# Fitting a helical minibinder to a Methanosarcinales methyltransferase

A binder at this site has to cover a broad patch of phenylalanine and methionine side chains while accommodating the acidic and basic residues around its rim. The target was a type 11 methyltransferase from Methanosarcinales, possibly a single domain of it, and the binder was a 76-residue miniprotein. All structures and effects on binding described here were computed, and none was measured.

Target sequence: MIVLDIGCGPGFFSIEMARMVGESGRVIASDLQEGMLQKVRDKIQGTEFERRIILHKCDENRINLSERLDFVLAFYMVHEVPDQAEFFNEIGSILKPNGRIFIVEPPVHVSKRAFEETIRKAEDAGFIPVERPKVFLSKAVILEKSNN

Starting binder: MTLFEKLAAKLGDNPSVEEFLDVLKEMADFPLQAAMDLVNEESGDDDDDSDEDLDKKYDEMYKLVKNGKVTKEDVQ

This is the structural model for those sequences.
């Protein structure tokens, strides 16, 4: 299982997902900021996660991955993306068939209207909402890549 | 054994995406709750949470989560 933590920050979810995928799995921890990636590197150095976590610097406009991913976590970052339609097109190109993205967005910064518009842009890019999980003080959706 | 180690132990060596998501959904609340607990401790809150005060608290929670100031000790 290969998982992307897009906008990973200091690596909380990257580290925990690396625990979950097991020895044969991989987590790609991607962030715009080299400083954040350095924090992840420092945390995993000398641990079992050093082999499981792949650090990747993305650009503001592009993820620049050519992997075939099983799953993407986008935690508190989609509202910062300059072009959400292009973001979902790129995610769709790197997800395996029936791959999933879990999107969580914060309170206050992201209105209900803005969150629903994000979902519509994902649908336009060929994703289907499959679940709206409850996440503390957050708006959340799990989307599946359509094989149409 | 930490809470997250216990949650991950529910999974086998090759989890399905469904099994992985079930555990991830269960874990996602904890750093948010820990961040909000820190916000409440720092404000010294009594019980007066107007809409403006809640918006400020939620913004502080967001900053703590984004800046990575929530430690593993705060998530148990």
């Amino acid at each position: 299982m290969i998982v992307l933590d897009i906008g990973c920050g200091p690596g909380f979810f990257s580290i925990e997902m690396a625990r979950m995928v097991g020895e044969s799995g991989r987590v790609i921890a991607s962030d715009l900021q080299e400083g954040m990636l350095q924090k992840v590197r420092d945390k995993i150095q000398g641990t079992e996660f050093e082999r499981r976590i792949i650090l990747h610097k993305c650009d503001e406009n592009r993820i620049n991955l050519s992997e075939r991913l099983d799953f993407v976590l986008a935690f508190y970052m989609v509202h910062e993306v300059p072009d959400q339609a292009e973001f979902f097109n790129e995610i769709g190109s790197i997800l395996k068939p029936n791959g999933r993205i879990f999107i969580v967005e914060p309170p206050v910064h992201v209105s209900k209207r803005a969150f629903e518009e994000t979902i519509r842009k994902a649908e336009d890019a060929g994703f289907i909402p499959v679940e709206r999980p409850k996440v503390f003080l957050s708006k959340a959706v799990i989307l599946e890549k359509s094989n149409n | 054994m930490t809470l997250f180690e216990k949650l991950a132990a529910k999974l086998g060596d090759n989890p399905s995406v469904e099994e992985f998501l079930d555990v991830l959904k269960e874990m996602a609340d904890f750093p948010l709750q820990a961040a909000m607990d820190l916000v409440n401790e720092e404000s010294g809150d009594d019980d007066d949470d107007s809409d403006e005060d809640l918006d400020k608290k939620y913004d502080e929670m967001y900053k703590l989560v984004k800046n990575g100031k929530v430690t593993k000790e705060d998530v148990q």

In the starting model, binder helix 1 lay against the target helix running from Phe12 to Met20. Helix 2 crossed the hydrophobic center, including target Phe71 and Phe102, and helix 3 reached the target loops around Tyr76 and Pro107. Each candidate was made from, and compared with, the best design so far, called the reference. Mutations always refer to the binder.

## The Pro107 loop and the aromatic patch

Y58M left predicted binding about the same and was not kept. On helix 3, methionine packed against target Pro107, Val108 and Leu137 just as tyrosine had, suggesting that this nonpolar surface needed neither the ring nor its hydroxyl.

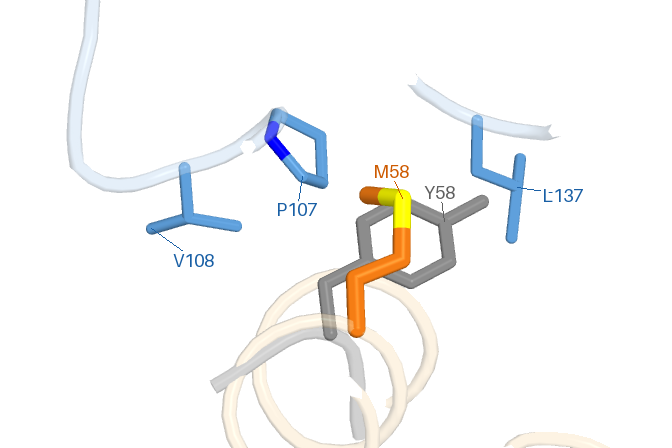
Y58M beside target Pro107, Val108 and Leu137, with the old side chain gray, the new one orange and target residues blue. These views use one predicted model apiece and draw its polar contacts as dashes; only those that persist from model to model count as bonds in the text.

P31F was expected to be a stronger binder and became the reference. The proline in helix 2 had touched target Phe12 and Phe13, and phenylalanine reached Phe75 as well. Binder Ala28 also met target Phe13, although binder Ala8 and Asp29 lost some packing. The ring probably filled the aromatic patch more completely, and removing a proline may also have eased the helix.

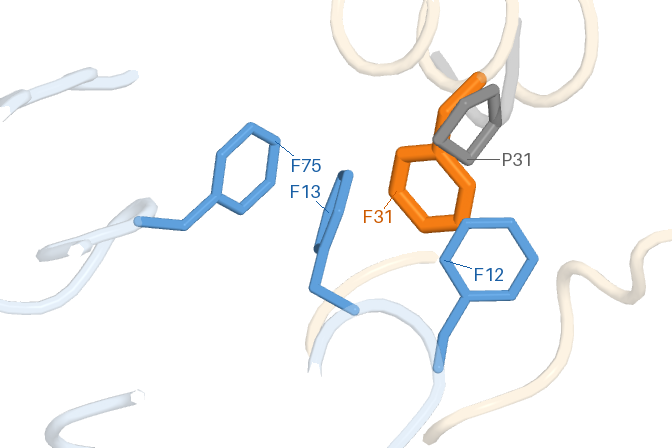
P31F with target Phe12, Phe13 and Phe75.

The candidate F4E/F31W was predicted to bind worse and was dropped. Tryptophan retained target Phe12 and Phe13 but missed Phe75. On helix 1, Glu4 gave up phenylalanine's contact with target Phe12 and placed a negative charge beside target Glu16. Either a poorly fitting indole or charge repulsion could account for the result.

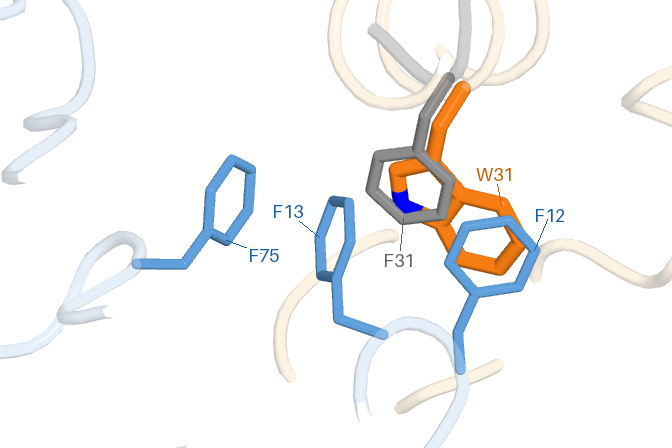
F31W with target Phe12, Phe13 and Phe75.

## The Arg19 rim and the hydrophobic center

F30H/K72E gave a predicted gain, and both mutations were carried forward. Lys72, in the binder's C-terminal loop, had sat near the like-charged target Arg19. Glutamate formed a salt bridge with that arginine and packed against target Phe12 and Glu16, despite sharing the latter's charge. Position 30 made no consistent contact before or after, so the charge reversal was the likelier cause, though it was not tested alone.

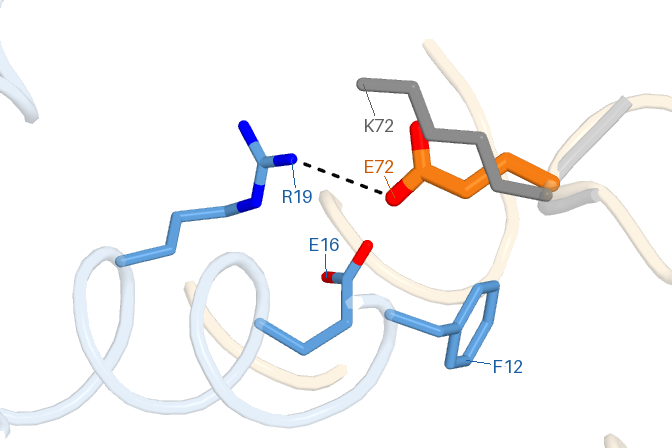
K72E with target Phe12, Glu16 and Arg19.

With F20L, predicted binding was essentially unchanged, and the reference stood. Binder Phe20, on helix 2, had spanned target Met1, Val3, Met17, Met20, Val21 and Phe71, whereas leucine reached only Met20 and Phe71. Binder Val17 picked up contacts with target Asp70, Phe71 and Arg100, which may have compensated.

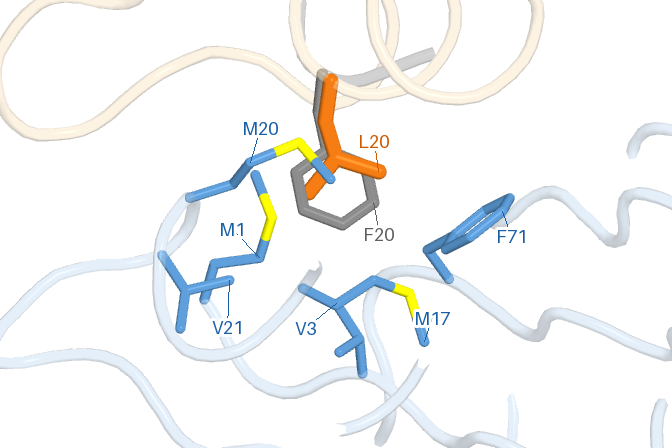
F20L among target Met1, Val3, Met17, Met20, Val21 and Phe71.

F4G/L21I was predicted to bind better and became the new reference. Glycine gave up the packing of Phe4 against target Phe12 and Glu16. Ile21 kept target Phe71 but exchanged Phe102 and Ile142 for Arg100. Meanwhile binder Met27 moved from target Met20 to Phe12 and Glu16, and binder Val75 settled on Phe12. Removing the ring may have let these neighbors pack in its place, but the benefit could not be assigned to either mutation.

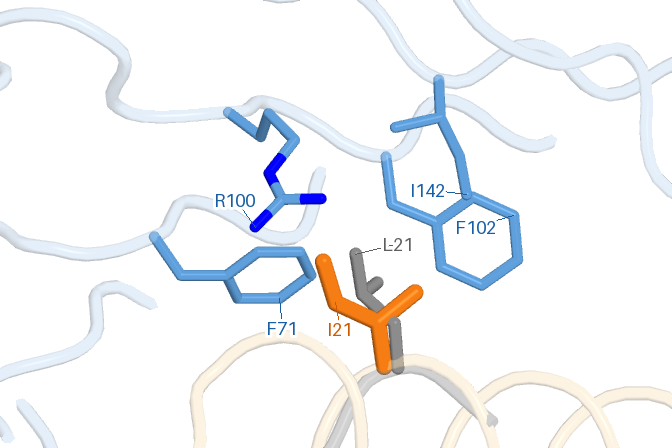
L21I with target Phe71, Arg100, Phe102 and Ile142.

## Around Arg100 and Val108

V17E/E18D made no appreciable difference to predicted binding and was set aside. At the start of helix 2, Glu17 kept valine's contact with target Met1 and added a salt bridge to Arg100, while Asp18 preserved the existing bridge to that arginine. Glu17 also approached target Asp70, where repulsion may have offset the attraction.

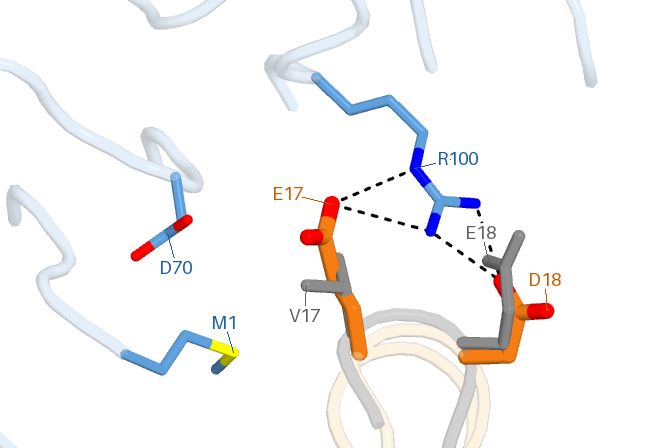
V17E/E18D with target Met1, Asp70 and Arg100.

V17E/D55F was likewise neutral in the prediction and was not adopted. Glu17 again paired with target Arg100, this time without the close approach to Asp70. On helix 3, Phe55 only grazed target Val108, against which aspartate had packed. An extra salt bridge at this edge appeared to be worth little, perhaps because water competes well for exposed charges.

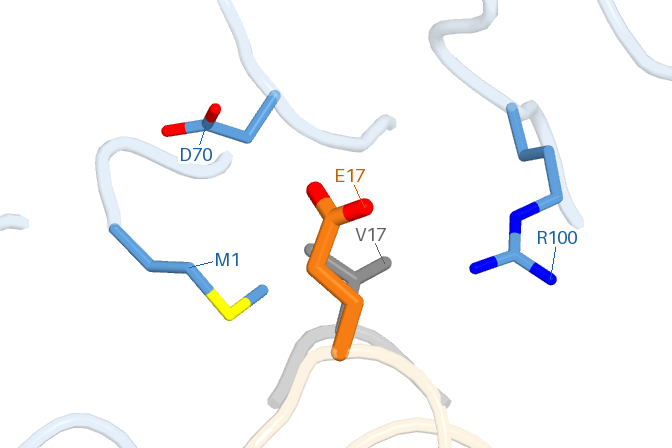
V17E with target Met1, Asp70 and Arg100.

Y58L was expected to bind about as well as the reference, which stayed in place. Leucine preserved the packing on target Pro107, Val108 and Leu137. Together with the methionine result, this suggested that several sizable hydrophobic side chains served equally well here.

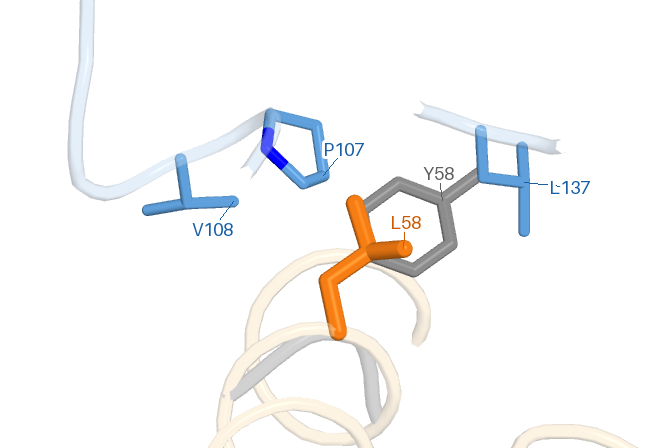
Y58L against target Pro107, Val108 and Leu137.

## Along the Phe12 to Met20 helix

A8F/V75Y produced a large predicted loss and was discarded. Ala8, on helix 1, had rested against target Arg19 and Met20, and phenylalanine added Glu16. In the C-terminal loop, Tyr75 touched target Phe12 as valine had. However, binder Met27 lost its packing on Phe12, and binder Glu72 its packing on Glu16. One or both rings may have crowded a closely fitted region.

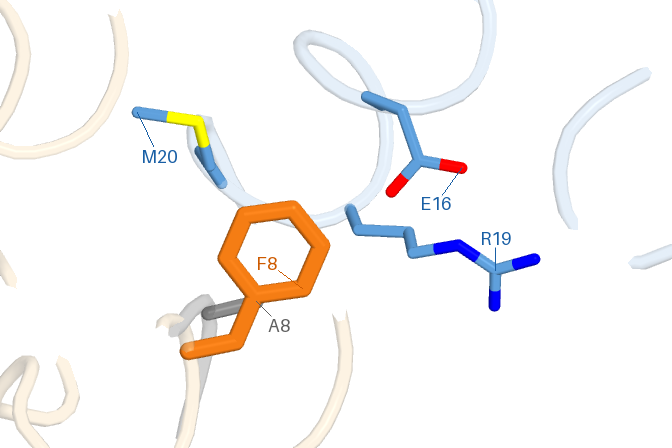
A8F with target Glu16, Arg19 and Met20.

For L24W/L32V the predicted effect was negligible, so neither mutation was retained. In the middle of helix 2, tryptophan kept target Met17 and Met20 but traded Phe71 and Phe102 for Phe13, Glu16 and Leu73. Val32 held target Phe75 and Phe136 while losing Tyr76. Neighboring contacts shifted too, and the salt bridge from binder Glu5 to target Arg19 disappeared. The center seemed able to repack without a net benefit.

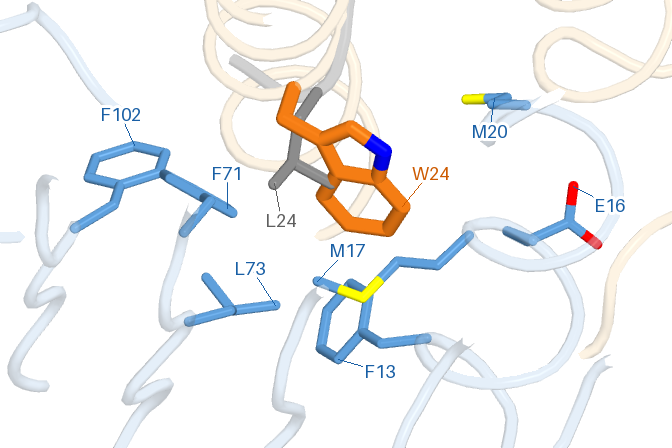
L24W among target Phe13, Glu16, Met17, Met20, Phe71, Leu73 and Phe102.

## The polar edge at His79, Glu80 and His109

E18D/Y62F was predicted to bind much as before and was not kept. Asp18 maintained the salt bridge to target Arg100. On helix 3, Phe62 retained tyrosine's packing against target Tyr76, His79, Pro106 and His109 but lost the hydrogen bonds to His79 and Glu80. Those bonds may only just have repaid the cost of stripping water from the hydroxyl.

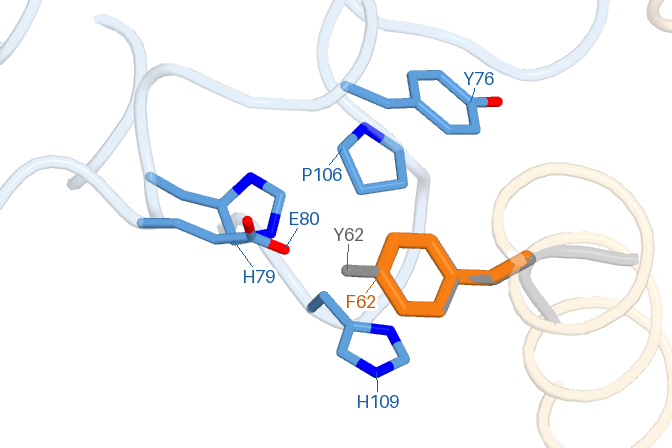
Y62F with target Tyr76, His79, Glu80, Pro106 and His109.

D55S/T71V brought neither a predicted gain nor a loss, leaving the reference unchanged. Serine made less contact with target Val108 than aspartate had, and loop position 71 remained at the fringe of target Phe12. Binder Asp59 lost its hydrogen bond to target His109, and binder Glu72 its packing on Glu16, apparently at little cost.

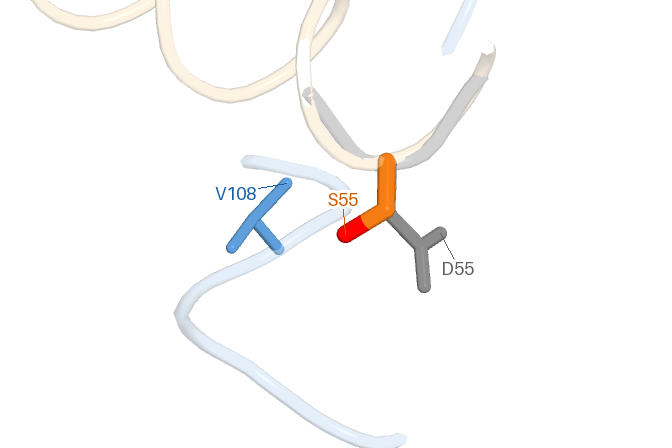
D55S beside target Val108.

Y62L/K66H also left predicted binding about level and was passed over. Leu62 kept target Tyr76, Pro106 and His109 but lost His79 and the hydroxyl's hydrogen bonds. His66 touched target Met36, giving up lysine's salt bridge to Glu80 and hydrogen bond to the Tyr76 backbone. Binder Asp59, Met61 and Val65 lost contacts as well. Such tolerance suggested that the polar network of helix 3 contributed little net affinity in the model.

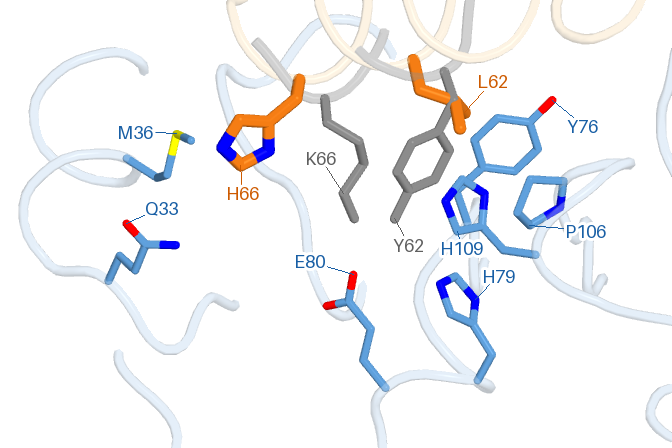
Y62L/K66H with target Met36, Tyr76, His79, Glu80, Pro106 and His109.

## Helix 2 and the binder's loops

P15I/F31Y was expected to be a weaker binder and was rejected. Position 15, in the loop before helix 2, only brushed target Met1 and Met20 with either side chain. Tyr31 touched target Phe12, Phe13 and Phe75 just as phenylalanine had, although binder Glu72 lost its packing on Glu16. The contacts did not explain the result well. A hydroxyl in a nonpolar patch and a loop deprived of its proline were both plausible causes.

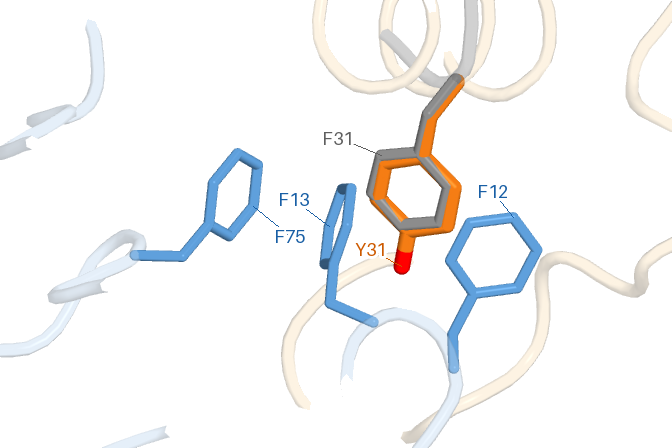
F31Y with target Phe12, Phe13 and Phe75.

E18D on its own had no clear predicted effect, and glutamate stayed. The shorter side chain still formed the salt bridge to target Arg100, as it had in combination, so either acid appeared adequate.

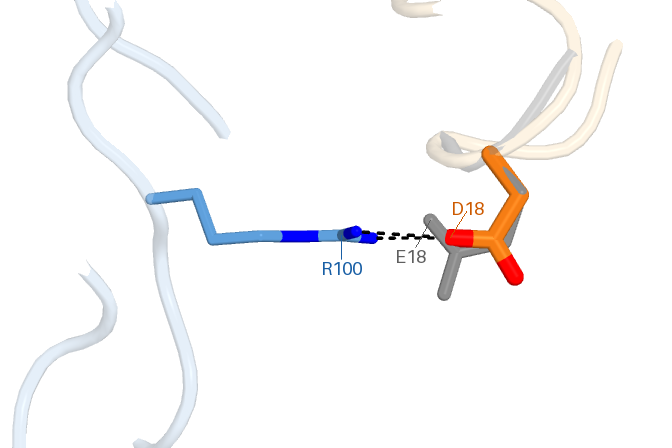
E18D beside target Arg100.

K25I was predicted to match the reference and did not replace it. Isoleucine kept lysine's packing on target Phe102 and Pro133 and added Ile142, but lost the salt bridge to Glu131, which now lay near the like-charged binder Asp22. Hydrophobic contact may have roughly balanced the poorer electrostatics.

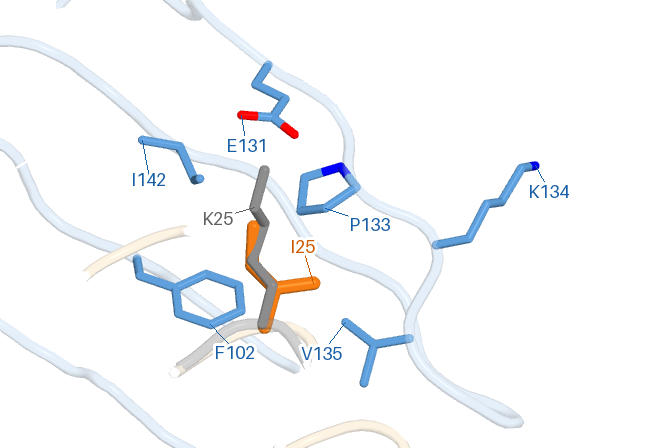
K25I with target Phe102, Glu131, Pro133 and Ile142.

G68V came out as a predicted loss and was not carried forward. Valine packed on target Pro10, which glycine had scarcely reached, while binder Glu72 lost its packing on target Glu16. That same contact had vanished in a neutral candidate, so it was an unconvincing explanation by itself. The loop may have needed a backbone conformation that glycine adopts easily and a β-branched residue does not.

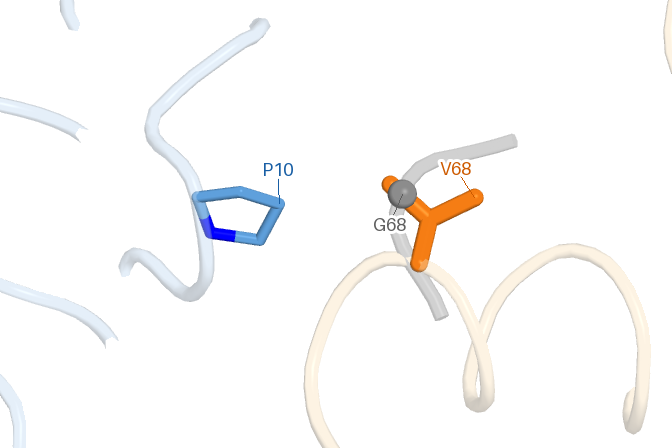
G68V beside target Pro10.

L24I/F31E was predicted to bind far worse and was discarded. Ile24 kept target Met17, Met20 and Phe102, exchanging Phe71 for Leu73. Glu31 retained only target Phe12, losing Phe13 and Phe75, and binder Glu72 drew away from target Glu16. A carboxylate in the aromatic patch was the likelier culprit, although the effect of Ile24 was not isolated.

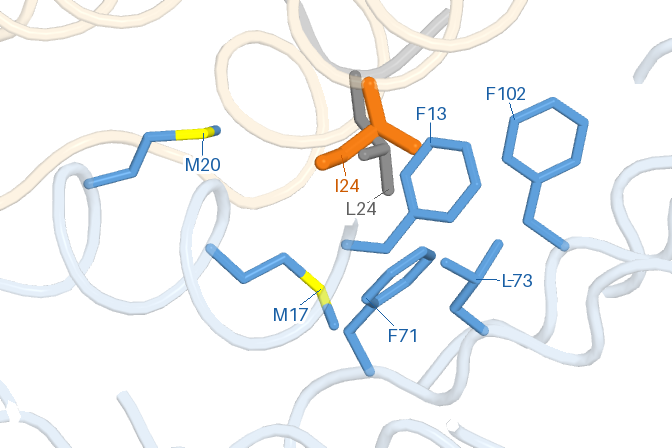
L24I among target Phe13, Met17, Met20, Phe71, Leu73 and Phe102.

## What the target wants from a binder

The best design carried F4G/L21I/F30H/P31F/K72E. It was expected to be a far stronger binder than the starting protein, and its interface was modelled with confidence.

Final binder: MTLGEKLAAKLGDNPSVEEFIDVLKEMADHFLQAAMDLVNEESGDDDDDSDEDLDKKYDEMYKLVKNGKVTEEDVQ

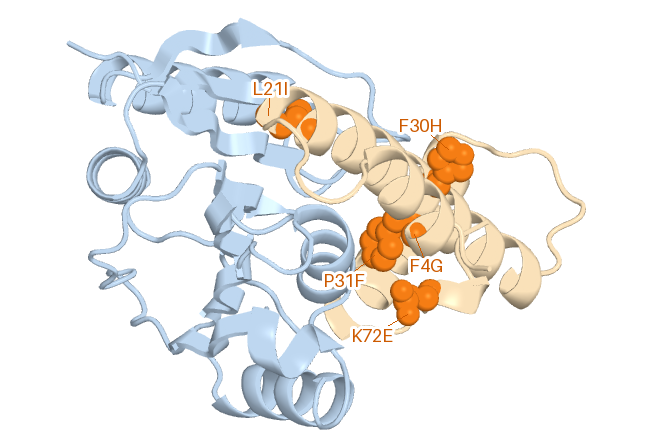
The final complex, with the target pale blue, the binder pale orange and side chains that differ from the start as orange spheres.

The predictions favored a hydrophobic face on helix 2, with binder positions 20, 21, 24, 27, 31 and 32 covering the target's methionines and aromatic rings. The clearest preference was for phenylalanine at 31, against target Phe12, Phe13 and Phe75. Candidates with tryptophan, tyrosine or glutamate there all fared worse, though each carried a second mutation. Positions 20, 24 and 32 accepted some change in hydrophobic size.

Along the target's Phe12 to Met20 helix, the predictions favored an acid at binder position 72, facing Arg19, and compact neighbors: Gly4 (introduced with Ile21), Ala8 and Val75. They argued against placing aromatic rings at 8 and 75 together, against valine in place of Gly68 and, less firmly, against an acid at 4 beside target Glu16.

Elsewhere the modelled interface was permissive. Binder position 18 took either acid opposite target Arg100, position 25 took lysine or isoleucine, and positions 58 and 62 accepted several hydrophobic side chains. Adding or removing polar bonds at these edges changed little, so the predictions favored attending first to the fit at the aromatic patch and the charge facing target Arg19.